A tyrosine on a β-strand, flanked by leucines and lying near a loop that carries isoleucines and an arginine, marked the site where this nanobody sat. The target was a prephenate dehydratase, possibly a single domain of it, from an unclassified Prevotella. Nothing was measured in the lab: the structures and the effect of every swap were computed predictions.

Target sequence: MCDPWNADSLRDLHQVDKASLVFAVPHEEGQLSQILSIFSFYKINLTKIQSLPIIGREWEYLFYVDVTYNDYIRYRQSIDAVRPLTKALKILGEYVAKN

Starting nanobody: QVKLEESGGGLVQAGGSLRLSCAASGSVSNIVNIGWFRQAPGKEREFVADIIPNLGLIYYADSVKGRFTIYRDNYKNTVYLQMNSLKPEDTAVYYCNAGLLNSGTIYWGQGTQVTVSS

Modelled complex:
Amino acid sequence: MCDPWNADSLRDLHQVDKASLVFAVPHEEGQLSQILSIFSFYKINLTKIQSLPIIGREWEYLFYVDVTYNDYIRYRQSIDAVRPLTKALKILGEYVAKN
Amino acid sequence: QVKLEESGGGLVQAGGSLRLSCAASGSVSNIVNIGWFRQAPGKEREFVADIIPNLGLIYYADSVKGRFTIYRDNYKNTVYLQMNSLKPEDTAVYYCNAGLLNSGTIYWGQGTQVTVSS
Repeated sequence: MCDPWNADSLRDLHQVDKASLVFAVPHEEGQLSQILSIFSFYKINLTKIQSLPIIGREWEYLFYVDVTYNDYIRYRQSIDAVRPLTKALKILGEYVAKN
Repeated sequence: QVKLEESGGGLVQAGGSLRLSCAASGSVSNIVNIGWFRQAPGKEREFVADIIPNLGLIYYADSVKGRFTIYRDNYKNTVYLQMNSLKPEDTAVYYCNAGLLNSGTIYWGQGTQVTVSS
């Protein structure tokens, strides 16, 4: 029987602590605020947020965000919690912050 | 600076098909959406279709839904508009446009003429 998975000395499979995301949100009252509250609950720090209106779609906004986090699993849980509030969401990349 | 170059316009009979291409060059990593507008003589420029590449979201005007298809190829930076079942009312100059990340900058191509004869 193979040792499946674990030793704490092998745990650092996810050394990343920063991510860039893009998501689309209907322009509805309180929608962005809900998303930001979820990130806050999961202790995800937003270091950059930029909104862009979608040309020809005045009722939808595109958000590009950079986040930092201390716990990869909690960060992924935050993504799972935010995704249903978005029309679409993509992780553009996950990185090691360099300071 | 982004540069947009359209191609593929021409004369076609009603019921026919054309494929327009829009090739983007320059600082293309900042493009967040890219799409098509058209302008017939004496009319205002109207929305046709666009795509948000990073999210795979696609939008069509009601007048072209079911007949036109917008898509990217595997080369990135090029967007196509496949136009099927063309009607004389589709006759217009078709413009590619792109929106950039820091909103307020919109780039337009030179336009390509599409003429649909009865």

Numbering runs sequentially along each chain, not by an antibody scheme. Every swap was made in the binder, on the best design so far, called the parent.

## Mutant 1: L55→Y

Binder L55, in CDR2, lay against target V22, F23, A24, A88 and L89. Relative to the parent, L55→Y was predicted to bind worse. No reliable pose emerged, perhaps because tyrosine was too bulky or polar for this hydrophobic patch.

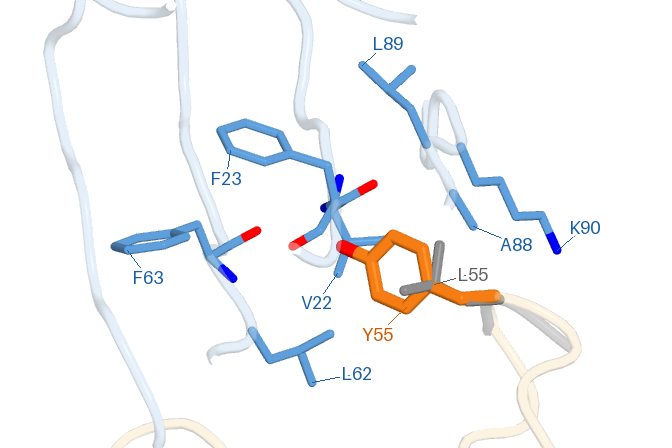
L55→Y overlaid on the parent's pose near target V22, F23 and A88, with the old side chain gray, the new one orange and target residues blue. These views use one predicted model apiece and draw its polar contacts as dashes; the text counts only contacts that most of the models share.

## Mutant 2: Y59→W

Binder Y59, also in CDR2, rested on target R57 and E60 and hydrogen-bonded to E60 and K87. Carrying Y59→W, the binder was expected to attach less firmly. Its placement became uncertain; the larger ring, lacking a hydroxyl, may have fitted poorly among these charged residues.

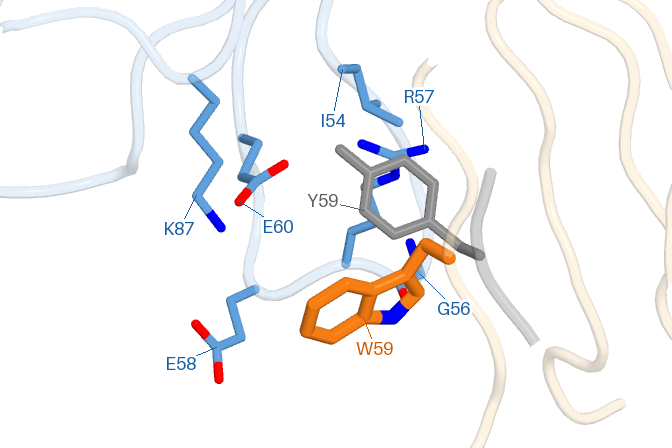
Y59→W beside target R57, E60 and K87.

## Mutant 3: L57→P

Binder L57 leaned on target A88 from CDR2. With L57→P, modelled binding was impaired, and the complex had no dependable geometry. Proline restricts the backbone and lacks an amide hydrogen, so it may have distorted the loop.

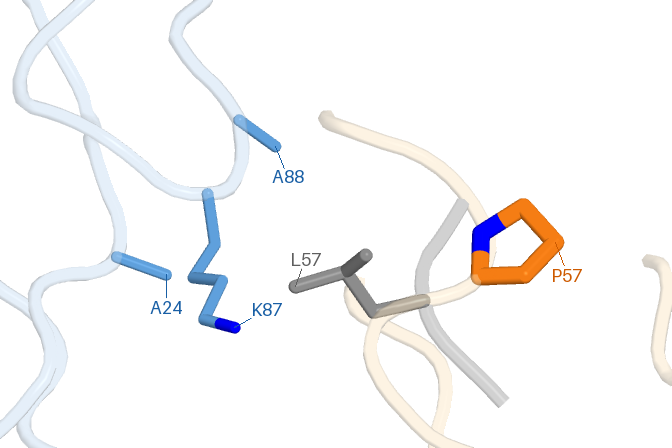
L57→P near target A24, K87 and A88.

## Mutant 4: L55→F

This swap returned to the binder leucine nestled against target V22, F23, A24, A88 and L89. L55→F weakened predicted binding, leaving no trustworthy pose. Phenylalanine has no hydroxyl yet fared like tyrosine, which pointed to ring size or shape as the shared problem.

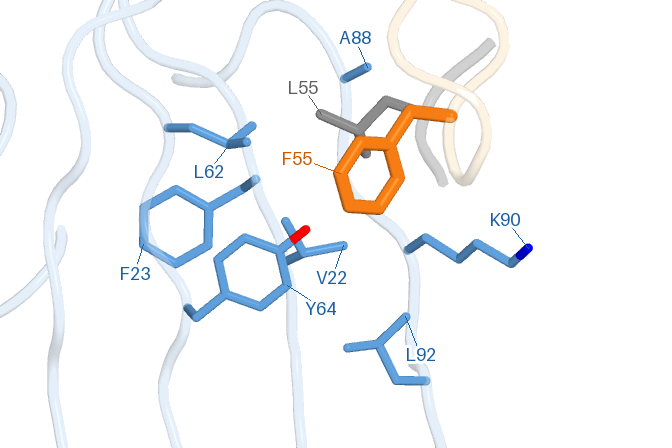
L55→F overlaid on the parent's pose near target V22, F23 and A88.

## Mutant 5: N102→D

Binder N102, in CDR3, only grazed target Q50. After N102→D, the binder was computed to bind as before. Aspartate grazed Q50 too, apparently too loosely engaged for its charge to matter.

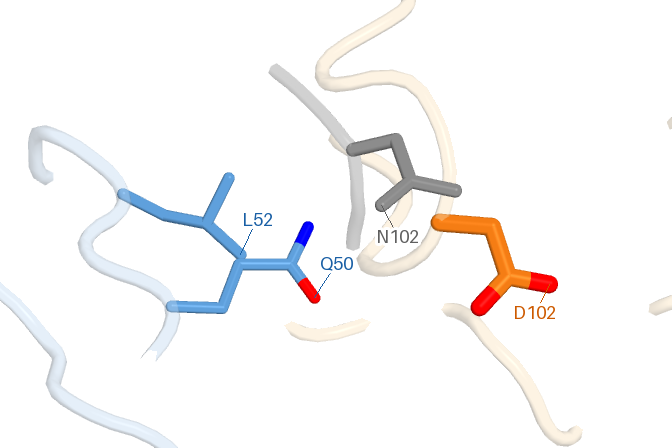
N102→D near target Q50 and L52.

## Mutant 6: V32→A

Binder V32, in CDR1, sat against target L52, L62 and Y64. Relative to the parent, V32→A probably bound about the same, by prediction. Alanine hardly reached those residues, suggesting that valine's packing contributed little.

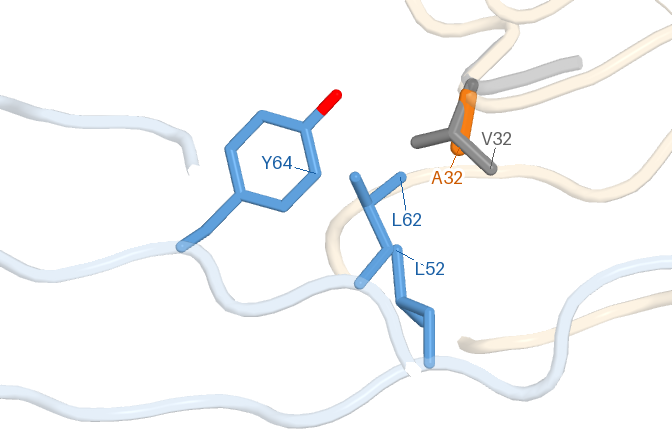
V32→A facing target L52, L62 and Y64.

## Mutant 7: N54→F

Binder N54, in CDR2, hydrogen-bonded to target Y64 and touched L92. Carrying N54→F, the binder was predicted to hold less firmly. No convincing pose remained; phenylalanine could not make that hydrogen bond and may also have crowded the site.

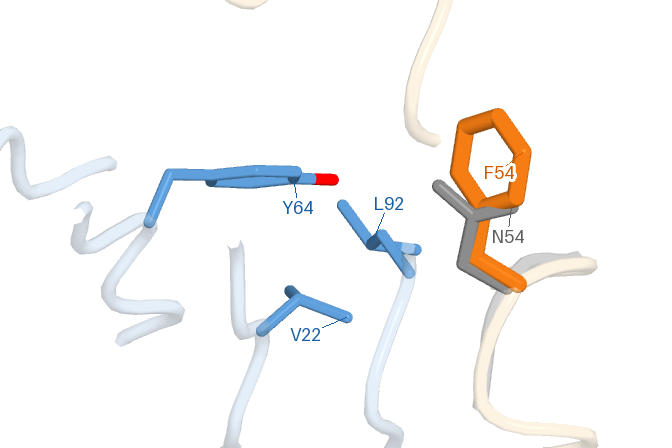
N54→F beside target V22, Y64 and L92.

## Mutant 8: S103→Q

Binder S103, in CDR3, brushed target Q50. With S103→Q, computed binding was essentially unchanged. Glutamine found no lasting partner, as might be expected at the rim of an interface.

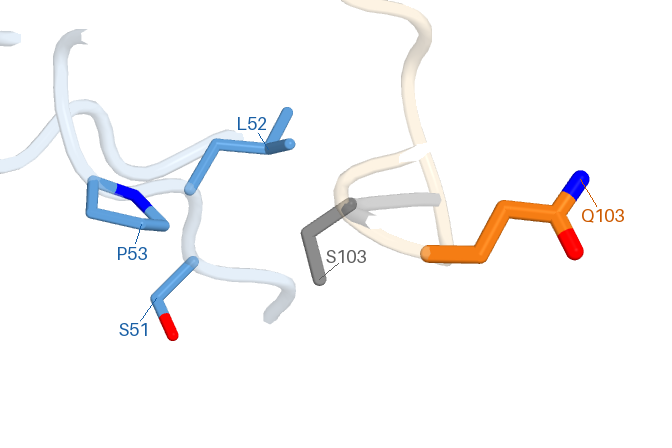
S103→Q near target S51, L52 and P53.

## Mutant 9: N54→D

Binder N54, with its hydrogen bond to target Y64 and its contact with L92, was swapped again. N54→D strengthened predicted binding and gave a new parent. Aspartate kept both interactions and also packed against Y64. Unlike phenylalanine, it preserved asparagine's shape, and its carboxylate was plausibly a better acceptor for the tyrosine hydroxyl.

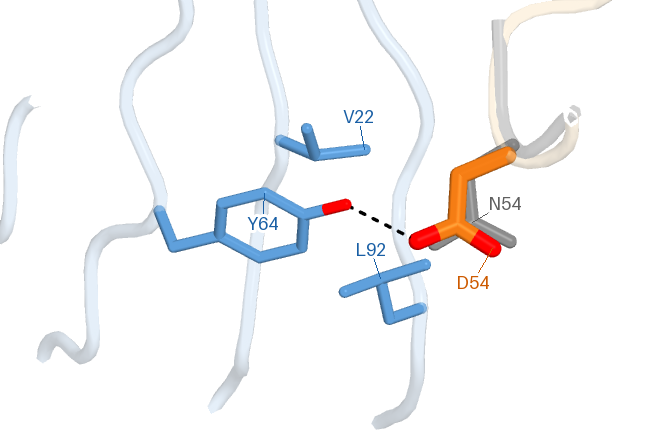
N54→D beside target V22, Y64 and L92.

## Mutant 10: I52→G

Binder I52, in CDR2, pressed on target I54 and L62. After I52→G, the binder was expected to bind far less readily, and it could not be placed with confidence. Glycine probably left a hydrophobic gap and may have loosened CDR2 as well.

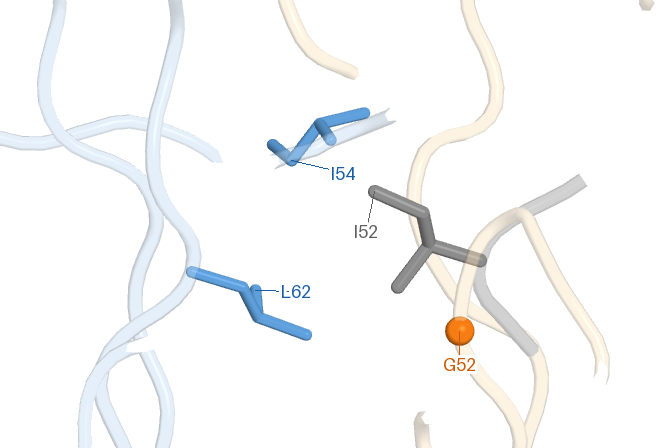
I52→G facing target I54 and L62.

## Mutant 11: V32→L

Binder V32 still contacted target L52, L62 and Y64. Relative to the parent, V32→L was predicted to bind worse, with no settled pose. Since alanine had been tolerated, the likely difficulty was too little room for a longer side chain.

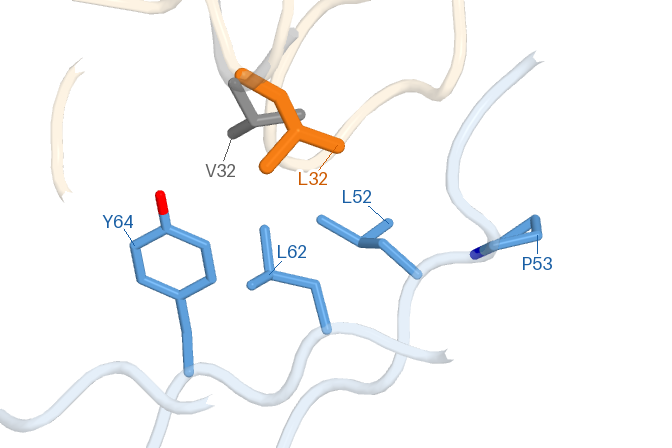
V32→L facing target L52, L62 and Y64.

## Mutant 12: Y59→E

In this parent, binder Y59 lay on target R57 and E60 and hydrogen-bonded to E60. Carrying Y59→E, the binder was modelled to attach about as firmly. Glutamate packed on target R57 and formed salt bridges with R57 and K87, but sat near the like charge of E60. Those gains and costs may have cancelled, and the parent kept tyrosine.

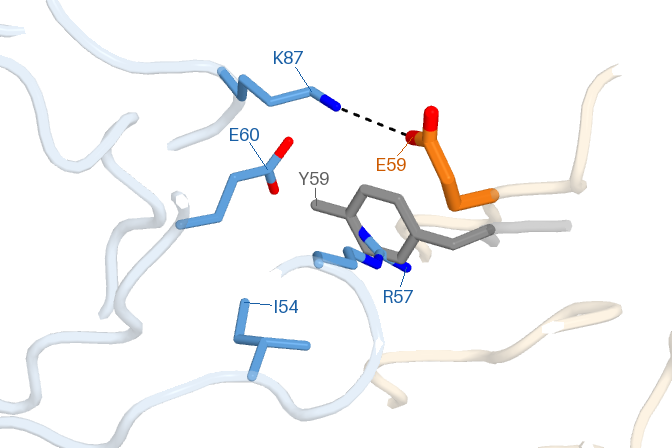
Y59→E among target R57, E60 and K87.

## Mutant 13: G99→L

Binder G99, in CDR3, had no steady contact with the target. With G99→L, predicted binding was greatly improved, and this mutant became the parent.

Leucine packed on target L52, and the surrounding contacts shifted. Binder N102 gained a hydrogen bond to target K48 and, through its backbone, another to Q50. Meanwhile binder L101 let go of target Q50, and binder V32 of target L52. Replacing glycine probably both covered hydrophobic surface and steadied CDR3.

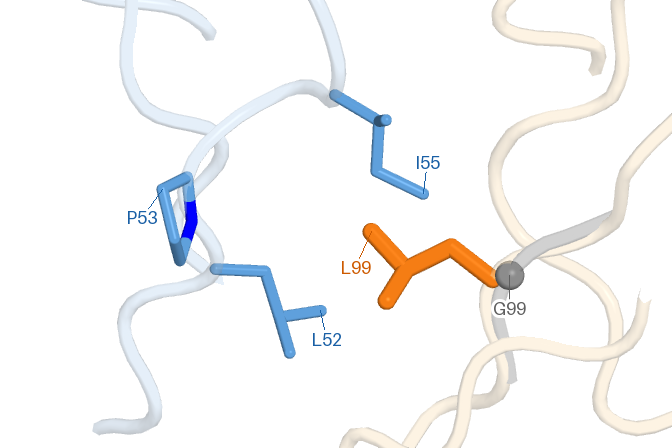
G99→L near target L52, P53 and I55.

## Mutant 14: D50→N

Binder D50, in CDR2, packed against target R57 and formed a salt bridge with it. D50→N strengthened modelled binding and was carried forward.

Asparagine gave up the salt bridge, instead packing on target I55 and hydrogen-bonding to its backbone. Binder N33 gained hydrogen bonds to the backbone of target P53 and I55, and binder V32 regained target L52. Binder F37, F47 and I106 lost contacts with target G56, R57 and I55, respectively. An amide can donate hydrogen bonds where a carboxylate cannot, which may have let the target loop seat more favorably.

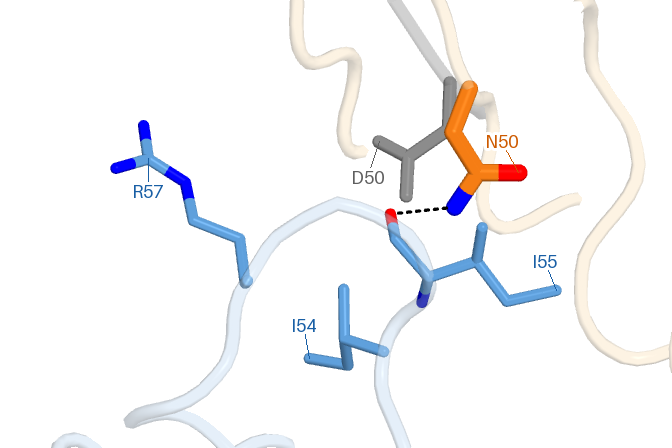
D50→N beside target I54, I55 and R57.

## Mutant 15: V32→L

Binder V32 now touched target L52 and Y64. After V32→L on this newer parent, the binder was predicted to bind far less readily. Again no reliable pose was found, consistent with a space that still could not hold leucine.

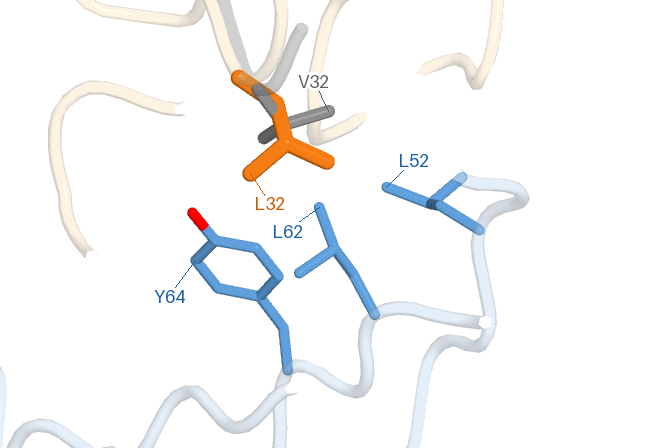
V32→L near target L52, L62 and Y64.

## Mutant 16: Y59→N

Binder Y59 by now packed on target I54, R57 and K87 and hydrogen-bonded to E60 and K87. Relative to the parent, Y59→N was computed to bind far worse.

Asparagine kept only target R57. Binder N33 lost its hydrogen bonds to the target backbone and binder N50 its packing on target I55, although binder L101 and I106 recovered target Q50 and I55. Short and neutral, asparagine seemingly offered neither tyrosine's reach nor glutamate's compensating salt bridges.

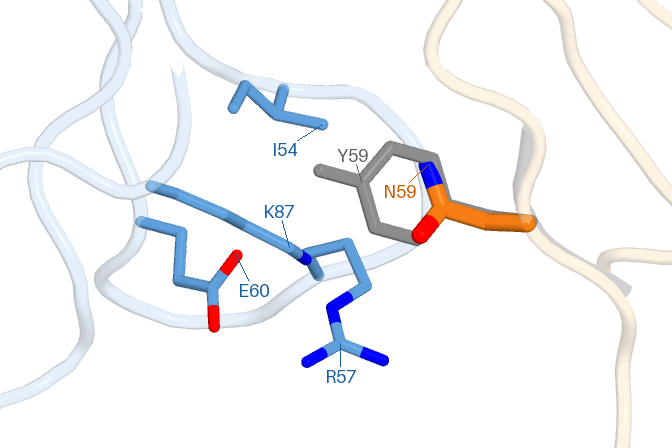
Y59→N among target I54, R57, E60 and K87.

## Mutant 17: L101→V

Binder L101, in CDR3, rested on target Y64. Carrying L101→V, the binder was expected to attach with similar firmness. Valine touched target L52 and Y64, and its backbone hydrogen-bonded to Q50. However, binder D54 and L99 lost their packing on target Y64 and L52, and binder N102 its bond to target K48. This looked like an even trade, and leucine stayed.

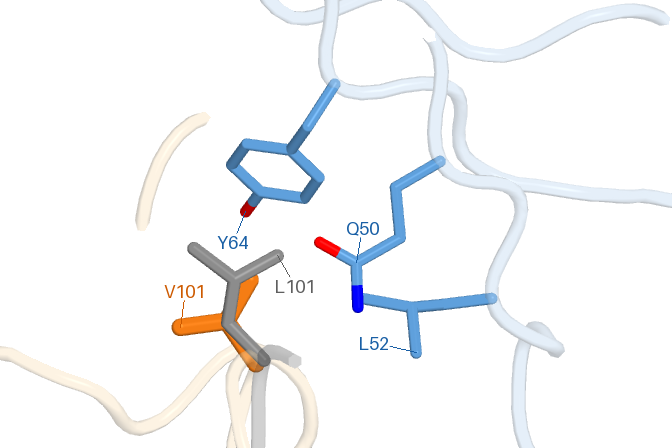
L101→V near target Q50, L52 and Y64.

## Mutant 18: L99→V

Binder L99 lay against target L52 and P53. With L99→V, predicted binding was about unchanged, so the parent stood. Valine packed on target I55 instead, suggesting that having an aliphatic side chain here mattered more than its exact partner.

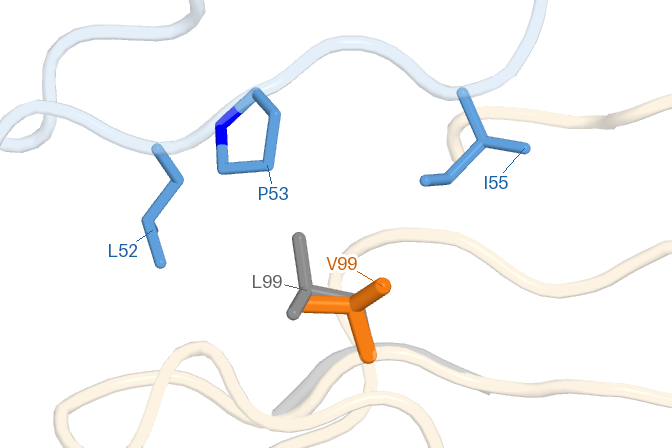
L99→V near target L52, P53 and I55.

## Mutant 19: L100→F

Binder L100, in CDR3, only skimmed target L52. L100→F left computed binding much as it was and was not kept. Phenylalanine made no persistent contact. The backbone of binder L101 gained a hydrogen bond to target Q50, while binder N102 lost its bonds to target K48 and Q50, so these CDR3 arrangements appeared roughly equivalent.

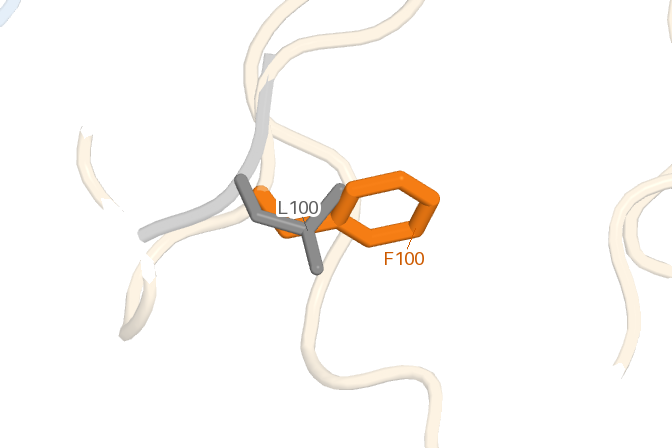
L100→F, with no target residue close enough to be drawn.

## The final design

The best design was mutant 14, carrying D50→N/N54→D/G99→L. It had a confidently modelled interface and was predicted to bind far better than the starting nanobody.

Final nanobody: QVKLEESGGGLVQAGGSLRLSCAASGSVSNIVNIGWFRQAPGKEREFVANIIPDLGLIYYADSVKGRFTIYRDNYKNTVYLQMNSLKPEDTAVYYCNALLLNSGTIYWGQGTQVTVSS

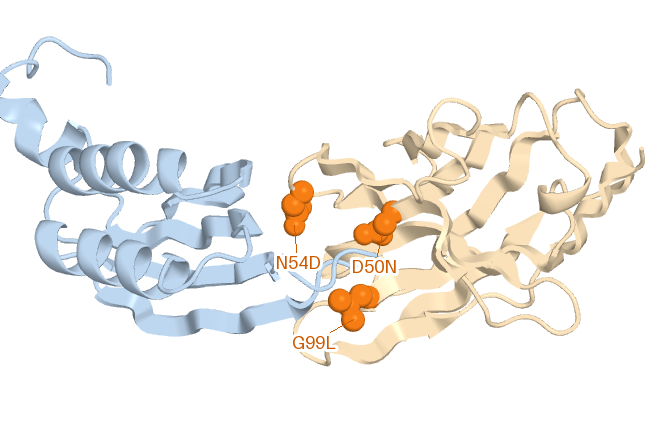
The final complex, with the target pale blue, the binder pale orange and the side chains that differ from the start as orange spheres.

The predictions favored a binder anchored by CDR2, with aliphatic side chains on the target's hydrophobic strands. Binder L55 suited the patch around target V22, F23 and A88, and binder I52 covered target I54 and L62. In CDR3, leucine or valine at binder position 99 served near target L52, P53 and I55, with leucine clearly preferred to glycine.

Polar contacts were favored at specific places: aspartate at binder position 54 for target Y64, and asparagine at 50, alongside binder N33, for the target backbone at P53 and I55. Binder position 59 suited tyrosine among target R57, E60 and K87, though glutamate matched it in an earlier parent. Binder position 32 needed to stay small, as valine or alanine, while the swaps tried at 100 through 103 made little difference.

The predictions argued against aromatic rings at binder positions 54 and 55, leucine at 32, glycine at 52, proline at 57, and tryptophan or asparagine at 59.